# Substitutions in a minibinder for Csm2

The target is the CRISPR system Cms protein Csm2 from Pseudomonadota.

Target sequence: MAQPHQQGRSNPQRREEAPRQQADIGWRNSIRFASPDAELFNGIAKEAAQGVARSDAYRNKPTQLRRFYDELLLWETRVSQQPLEAQAAKFAECLPFIRMLNAKAAYADGRKLVDRTFVDLMQHTLSEVTNPQTLTTCKYFWEAFMGFYKQERQD

Starting binder: MSRAELIRRLAKLLKEHVDKWPGEEAFEEPPDDERDYAILREALKPFDDYTLQVLYDSLAAAQQ

The two are predicted to dock like this:
């Protein structure tokens, strides 16, 4: 039974990171790939980049985040190279490896290369990937993100 | 094999795979096998059995 046990409380601070979840709603809830907002690759991606850049002074170096983008691009390219009628099948074949990026991000967080804010953004954006079109949209989102991110972090 | 054993074996293969991944940037935290495997096993738990098997078969073949 899914219970909305949070509605009976005026202050859910006993729930681990309620204030952080509310702060992230502004850019996470607007990140949707099935029906993309006109600002998805602009103001929305920029706000996400600022959020990740501000979350830790030492982790999330641009070169490390680029490795995640480069892997996403690899999988997107393998799918988009197929004729349109073959893309759904190729996407299904690639999806396990696309989702494995979440495990790589969690591990990189444990090794202090990236932080929880980046891991949560990766998890959210990959959860929006359900077909070849949303995979391509996800790749364009991260491409825009990396462009803005480089402006936020020079190290 | 059991689901728990599949996850344990996959976590080992994934750690070996990812440890070769970073290039010139060193990991900020040194390796610690007990912690590293625990993180990877927890990250793999949300995958269904079919997905875990596909990932394992692919990573095991790449290690040979």
């Amino acid at each position: 039974m899914a219970q909305p046990h949070q509605q009976g409380r005026s202050n859910p601070q006993r729930r681990e990171e309620a204030p952080r979840q509310q702060a992230d709603i502004g850019w996470r809830n607007s990140i949707r790939f099935a029906s993309p907002d006109a600002e998805l690759f602009n103001g929305i991606a920029k706000e996400a980049a600022q959020g990740v850049a501000r979350s830790d002074a030492y982790r999330n170096k641009p070169t490390q985040l680029r490795r995640f983008y480069d892997e996403l691009l690899l999988w997107e390219t393998r799918v988009s190279q197929q004729p349109l009628e073959a893309q759904a099948a190729k996407f299904a074949e690639c999806l396990p490896f696309i989702r494995m990026l979440n495990a790589k991000a969690a591990y990189a967080d444990g090794r202090k290369l990236v932080d929880r804010t980046f891991v949560d953004l990766m998890q959210h954006t990959l959860s929006e990937v359900t077909n070849p079109q949303t995979l391509t949209t996800c790749k364009y989102f991260w491409e825009a993100f990396m462009g803005f991110y480089k402006q936020e972090r020079q190290d | 094999m059991s689901r728990a054993e599949l996850i344990r074996r996959l976590a080992k293969l994934l750690k070996e795979h990812v440890d070769k991944w970073p290039g010139e940037e060193a990991f900020e935290e040194p390796p610690d096998d007990e912690r590293d495997y625990a993180i990877l096993r927890e990250a793999l738990k949300p995958f269904d059995d079919y997905t875990l098997q596909v990932l394992y078969d692919s990573l095991a073949a790449a290690q040979q």

All structures and binding outcomes here are computed predictions, with no experimental measurement behind them.

## Step 1

Suppose the binder takes Val18 to Ile and Pro31 to Gly. Is that an upgrade for predicted binding?

Yes, and this design becomes the baseline. Ile18, in the first helix, keeps valine's contacts with target Lys104 and Tyr107, while loop residue 31 nearly lets go of target Arg111. Binder Phe47 gains target Met100 and Ala103, though hydrogen bonds to target Tyr107 disappear. Fuller hydrophobic packing or a freer loop may explain the gain.

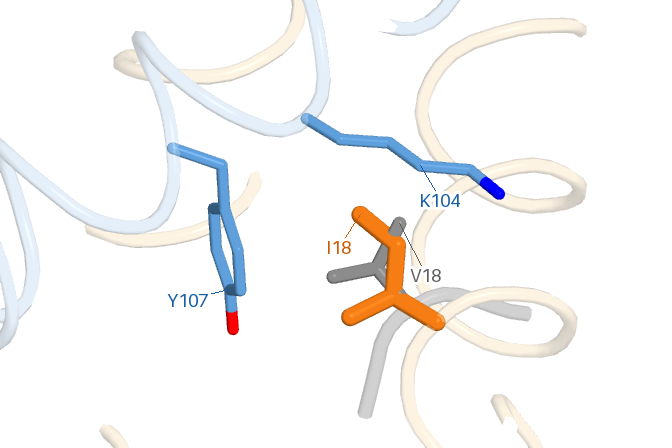
Val18 to Ile, with the old side chain gray, the new one orange, and target Lys104 and Tyr107 blue. These views use one predicted model apiece and draw its polar contacts as dashes; the description keeps to bonds found in a majority of the models.

## Step 2

How do Glu28 to His and Leu40 to Pro change binding?

They severely erode predicted binding, so the baseline stays. Glu28 only grazes target Lys61, whereas Leu40 rests against target Tyr107. The variant cannot be placed reliably. Proline plausibly disrupts the second helix, since it cannot donate a backbone hydrogen bond.

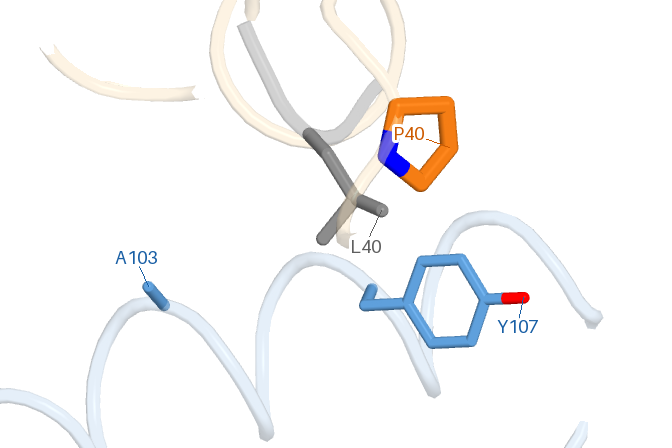
Leu40 to Pro, with target Ala103 and Tyr107.

## Step 3

Are Pro30 to Tyr and Gly31 to Gln likely to reinforce the interaction?

No, they likely undermine it. Both loop positions lose their faint contact with target Arg111. Binder Asp19 gains polar contacts, but binder Ile39 and Phe47 leave target Tyr107 and Ala103, respectively. Proline followed by glycine may favor a loop shape that supports that packing.

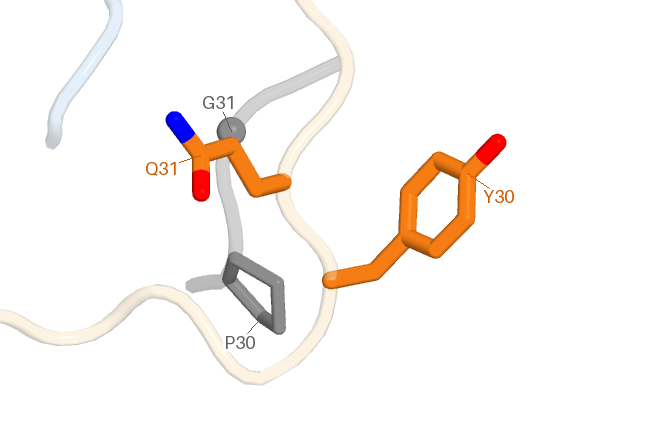
Pro30 to Tyr and Gly31 to Gln, with the old binder overlaid on the new pose.

## Step 4

Would Leu40 to Val with Ser58 to His be an upgrade?

No, a large predicted downgrade. Position 40 still meets target Tyr107, and position 58, in the third helix, still meets target Phe97, so the contacts do not explain the loss. Valine's shorter reach and lower helix preference may contribute.

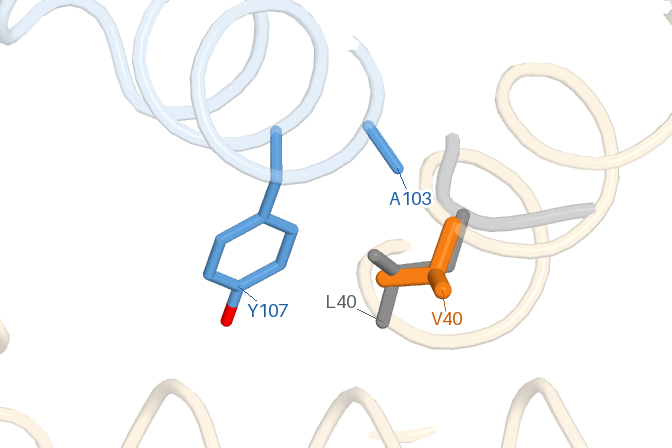
Leu40 to Val, with target Ala103 and Tyr107.

## Step 5

What do Ala43 to Trp and Leu44 to Phe do to binding?

They sharply erode modelled binding. In the baseline's second helix, Ala43 sits against target Ala103, which Leu44 just brushes. The variant has no dependable pose, perhaps because such a close approach leaves no room for aromatic rings.

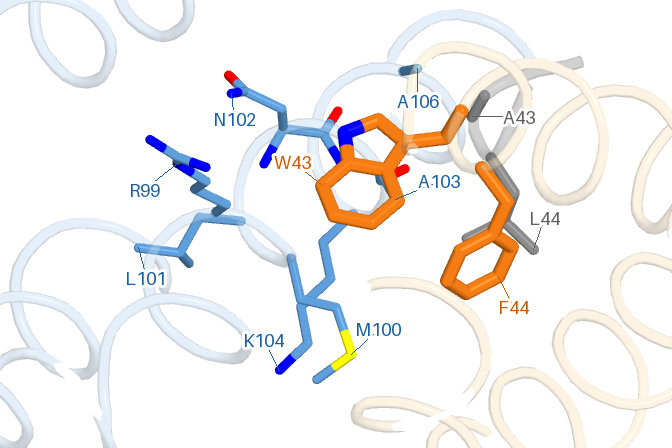
Ala43 to Trp and Leu44 to Phe overlaid on the earlier pose, with target residues including Met100, Ala103 and Ala106.

## Step 6

Is the interaction likely to be reinforced by Ile18 to Val and Leu40 to Asn?

No, it is likely much weakened. Ile18 and Leu40 both touch target Tyr107 in the baseline, while the variant's placement is uncertain. Because the starting design docks with Val18, suspicion falls on polar asparagine, a poor replacement for leucine against an aromatic ring.

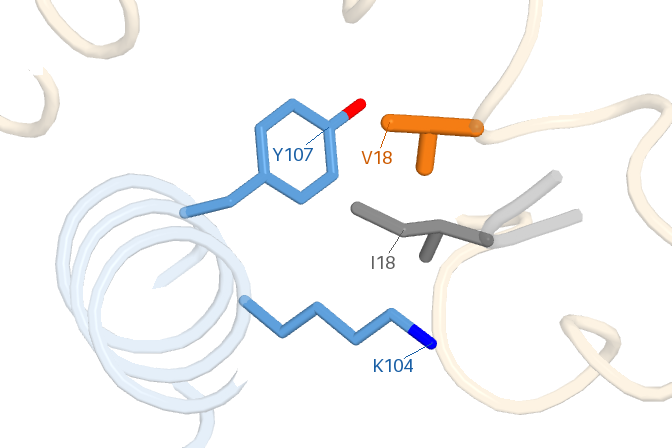
Ile18 to Val, with target Lys104 and Tyr107.

## Step 7

Suppose the only substitution is Ala26 to Ser. Is that an upgrade?

Yes, a predicted upgrade, and Ser26 joins the baseline. Neither side chain holds a lasting target contact at this stage, so contacts offer no explanation. A small polar residue may simply suit this loop.

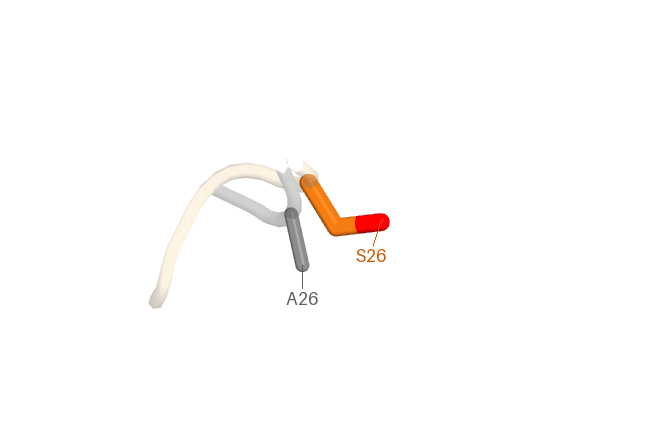
Ala26 to Ser, with no target residue near enough to draw.

## Step 8

How is binding affected by Arg35 to Ile and Leu55 to Arg?

It is predicted to fall steeply. Position 35, in the second helix, has no stable target contact either way. Leu55, in the third, lies against hydrophobic target residues Pro96, Phe97 and Met100. Arginine loses Pro96 and brings positive charge near target Lys104, making it the likelier cause.

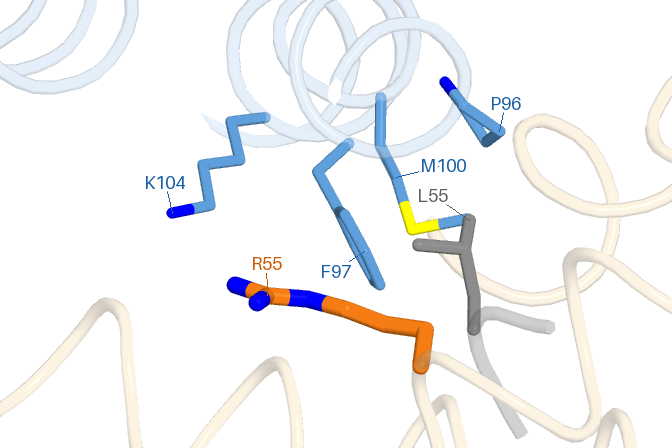
Leu55 to Arg, with target Pro96, Phe97, Met100 and Lys104.

## Step 9

Is Leu55 to Ile likely to reinforce the interaction?

No, it likely undermines it badly. Isoleucine still touches target Pro96, Phe97 and Met100, so the partners alone do not explain the drop. Branching closer to the backbone may fit this patch or the helix poorly, suggesting that shape matters as well as hydrophobicity.

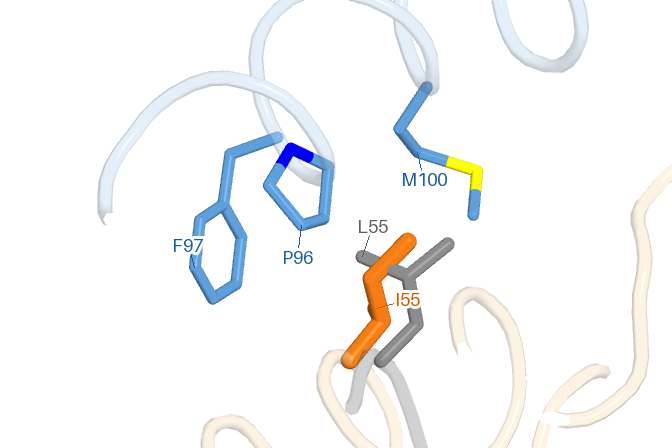
Leu55 to Ile, with target Pro96, Phe97 and Met100.

## Step 10

Would Phe47 to Leu and Asp48 to Glu upgrade binding?

No, the prediction is a major downgrade. Phe47 reaches from a loop to target Arg99, Met100 and Ala103, and leucine keeps none of these contacts. Position 48 has no regular target partner before or after, which points to the loss of the broad aromatic ring.

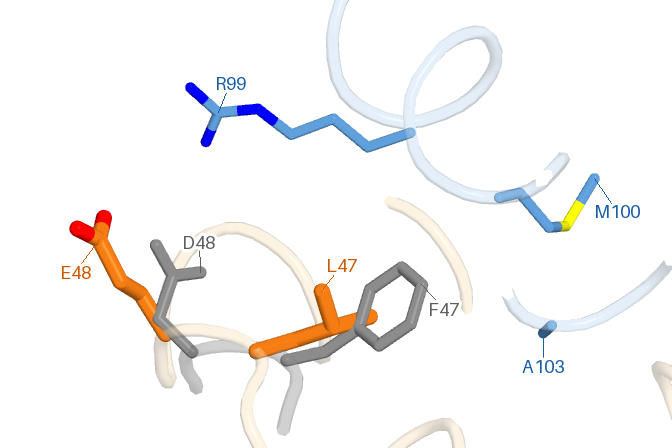
Phe47 to Leu and Asp48 to Glu, with target Arg99, Met100 and Ala103.

## Step 11

How does Glu24 to Asp change binding?

It erodes predicted binding. Glu24, in a loop, only skims target Arg67, while the shorter aspartate settles against it and hydrogen bonds to target Gln64. These gains leave the result unexplained, a reminder that added contacts need not improve a design.

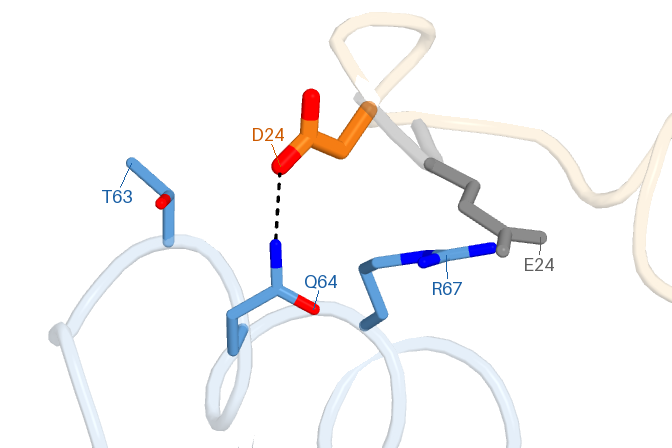
Glu24 to Asp, with target Thr63, Gln64 and Arg67.

## Step 12

Should Leu40 to Ala and Val54 to Met be expected to reinforce the interaction?

No, they are expected to weaken it greatly. Ala40 still meets target Tyr107 but offers less surface. Val54, in the third helix, fits against target Pro96 and Phe97, whereas methionine only brushes Pro96. Binder Trp21 also loses target Glu71 and Lys104. Either substitution could be loosening the fit.

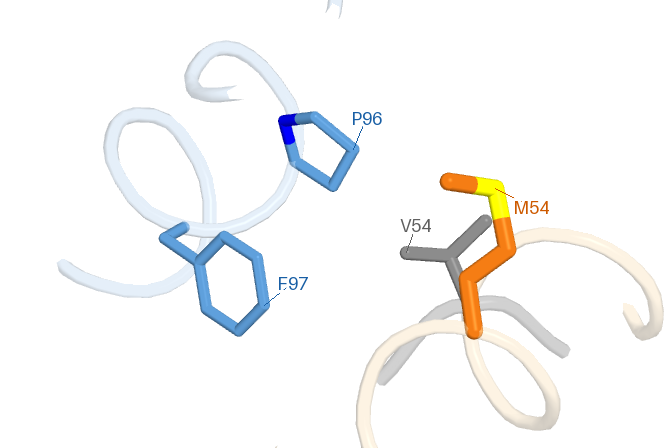
Val54 to Met, with target Pro96 and Phe97.

## Step 13

Suppose the binder takes Lys15 to Val and Glu24 to Trp. Is that an upgrade?

No, a steep computed downgrade. Position 15, in the first helix, loses target Tyr107, while position 24 trades a glancing contact with target Arg67 for that tyrosine. Binder Trp21 stops packing against target Glu71, and binder Asp36 loses its salt bridge to target Arg111. These losses seem to outweigh the new aromatic contact.

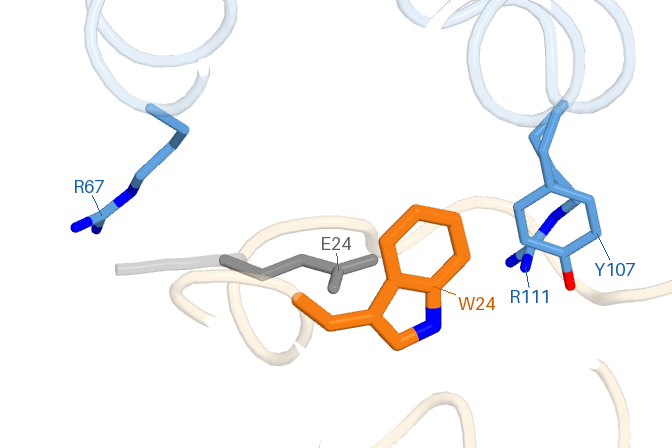
Glu24 to Trp, with target Arg67, Tyr107 and Arg111.

## Step 14

What do Pro22 to Met and Asp32 to Asn do to binding?

They boost predicted binding, and both enter the baseline. Pro22, ending the first helix, scarcely reaches target Arg67. Met22 lies against target Arg67 and Leu113, with a backbone hydrogen bond to Arg67. Binder Lys15 and Asp19 also regain hydrogen bonds to target Tyr107. Loop position 32 has no lasting contact either way, so methionine's reach is a plausible explanation, though it is not tested alone.

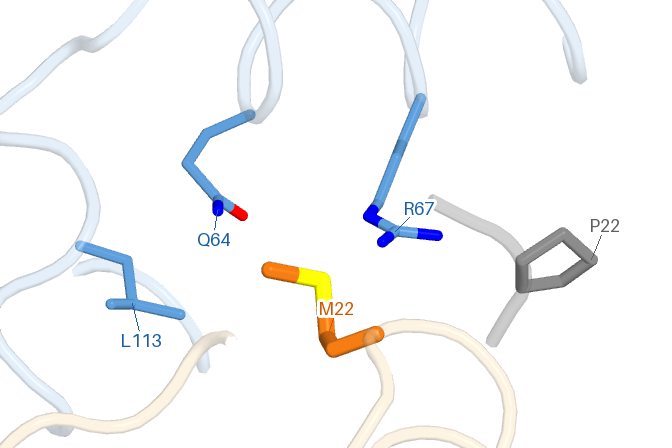
Pro22 to Met, with the old binder overlaid on the new pose beside target Gln64, Arg67 and Leu113.

## Step 15

Are Phe27 to Asp and Glu29 to Trp likely to reinforce the interaction?

No, they likely undermine it. In the loop, Phe27 nestles among target Tyr107, Arg111 and Leu113, contacts that aspartate gives up. Trp29 leans on target Arg111 and Lys112 but lacks Glu29's backbone hydrogen bond to the former and salt bridge to the latter. Both lost packing and lost charge pairing may matter.

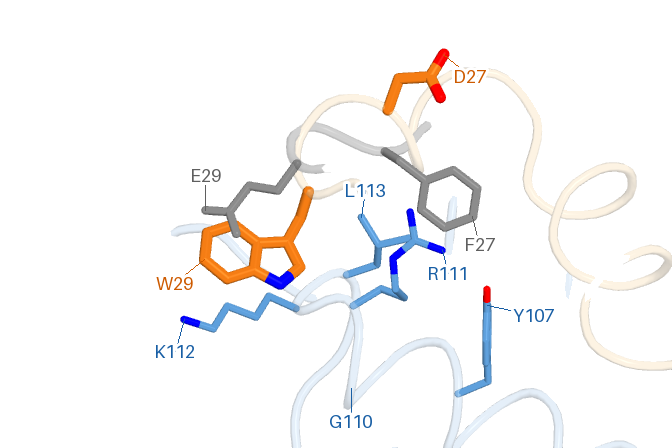
Phe27 to Asp and Glu29 to Trp, with target residues including Tyr107, Arg111, Lys112 and Leu113.

## Step 16

Would Met22 to Tyr and Arg35 to His be an upgrade?

No, the prediction is more of a wash, and the baseline stays. Tyr22 keeps methionine's partners and adds target Gln64, Phe68 and Ala108. His35 grazes target Gly110 and removes a like charge near target Arg111. However, binder Trp21 and Ser26 lose hydrogen bonds to target Arg67 and Gln64, respectively, perhaps cancelling the gains.

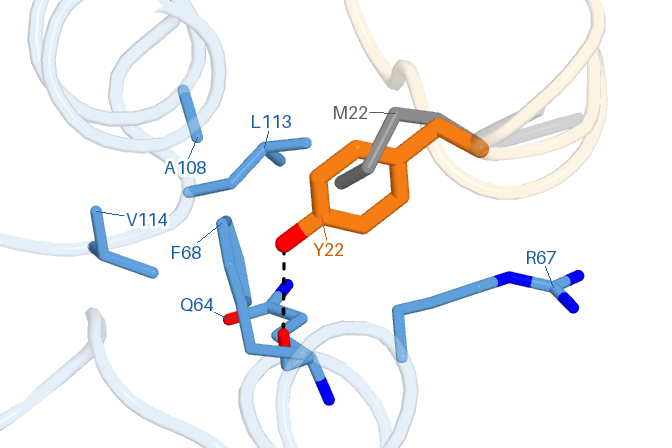
Met22 to Tyr, with target residues including Gln64, Arg67, Phe68, Ala108 and Leu113.

## What the predictions favor

The best design carries Val18 to Ile, Pro22 to Met, Ala26 to Ser, Pro31 to Gly and Asp32 to Asn. It is predicted to bind far better than the start, with a confidently modelled interface.

Final binder: MSRAELIRRLAKLLKEHIDKWMGEESFEEPGNDERDYAILREALKPFDDYTLQVLYDSLAAAQQ

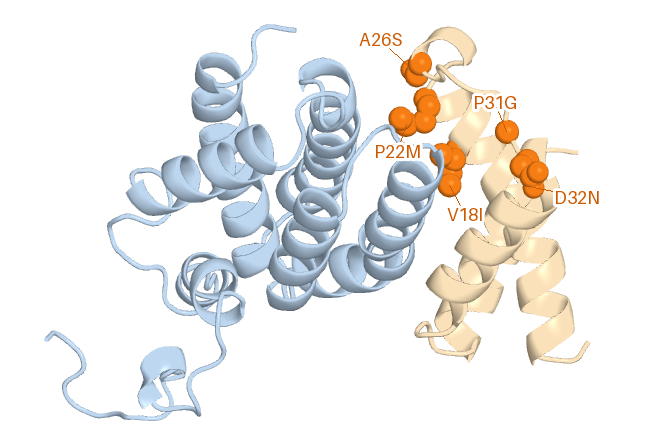
The final complex, with the target pale blue, the binder pale orange and the substituted side chains as orange spheres.

The predictions favor closely fitted hydrophobic side chains along the target surface from Pro96 to Tyr107. Binder Val54 and Leu55 cover target Pro96 and Phe97, and aromatic Phe47 covers target Arg99 and Met100. Small Ala43 faces target Ala103, while Ile18, Phe27 and Leu40 gather around target Tyr107. Large side chains at binder positions 21 and 22 extend the interface toward target Arg67.

Around this core, the favored design pairs binder acids with target bases: Asp19 and Asp36 with Arg111, Glu28 with Lys61, and Glu29 with Lys112. Its loop keeps Glu24, Gly31 and Ser26, which in the final complex hydrogen bonds to target Gln64.

The clearest warnings come from single substitutions: even Leu55 to Ile and Glu24 to Asp weaken predicted binding. Paired substitutions suggest also avoiding positive charge at binder position 55, bulk at 43 and 44, loss of the rings at 27 and 47, and smaller, polar or helix-breaking replacements for Leu40.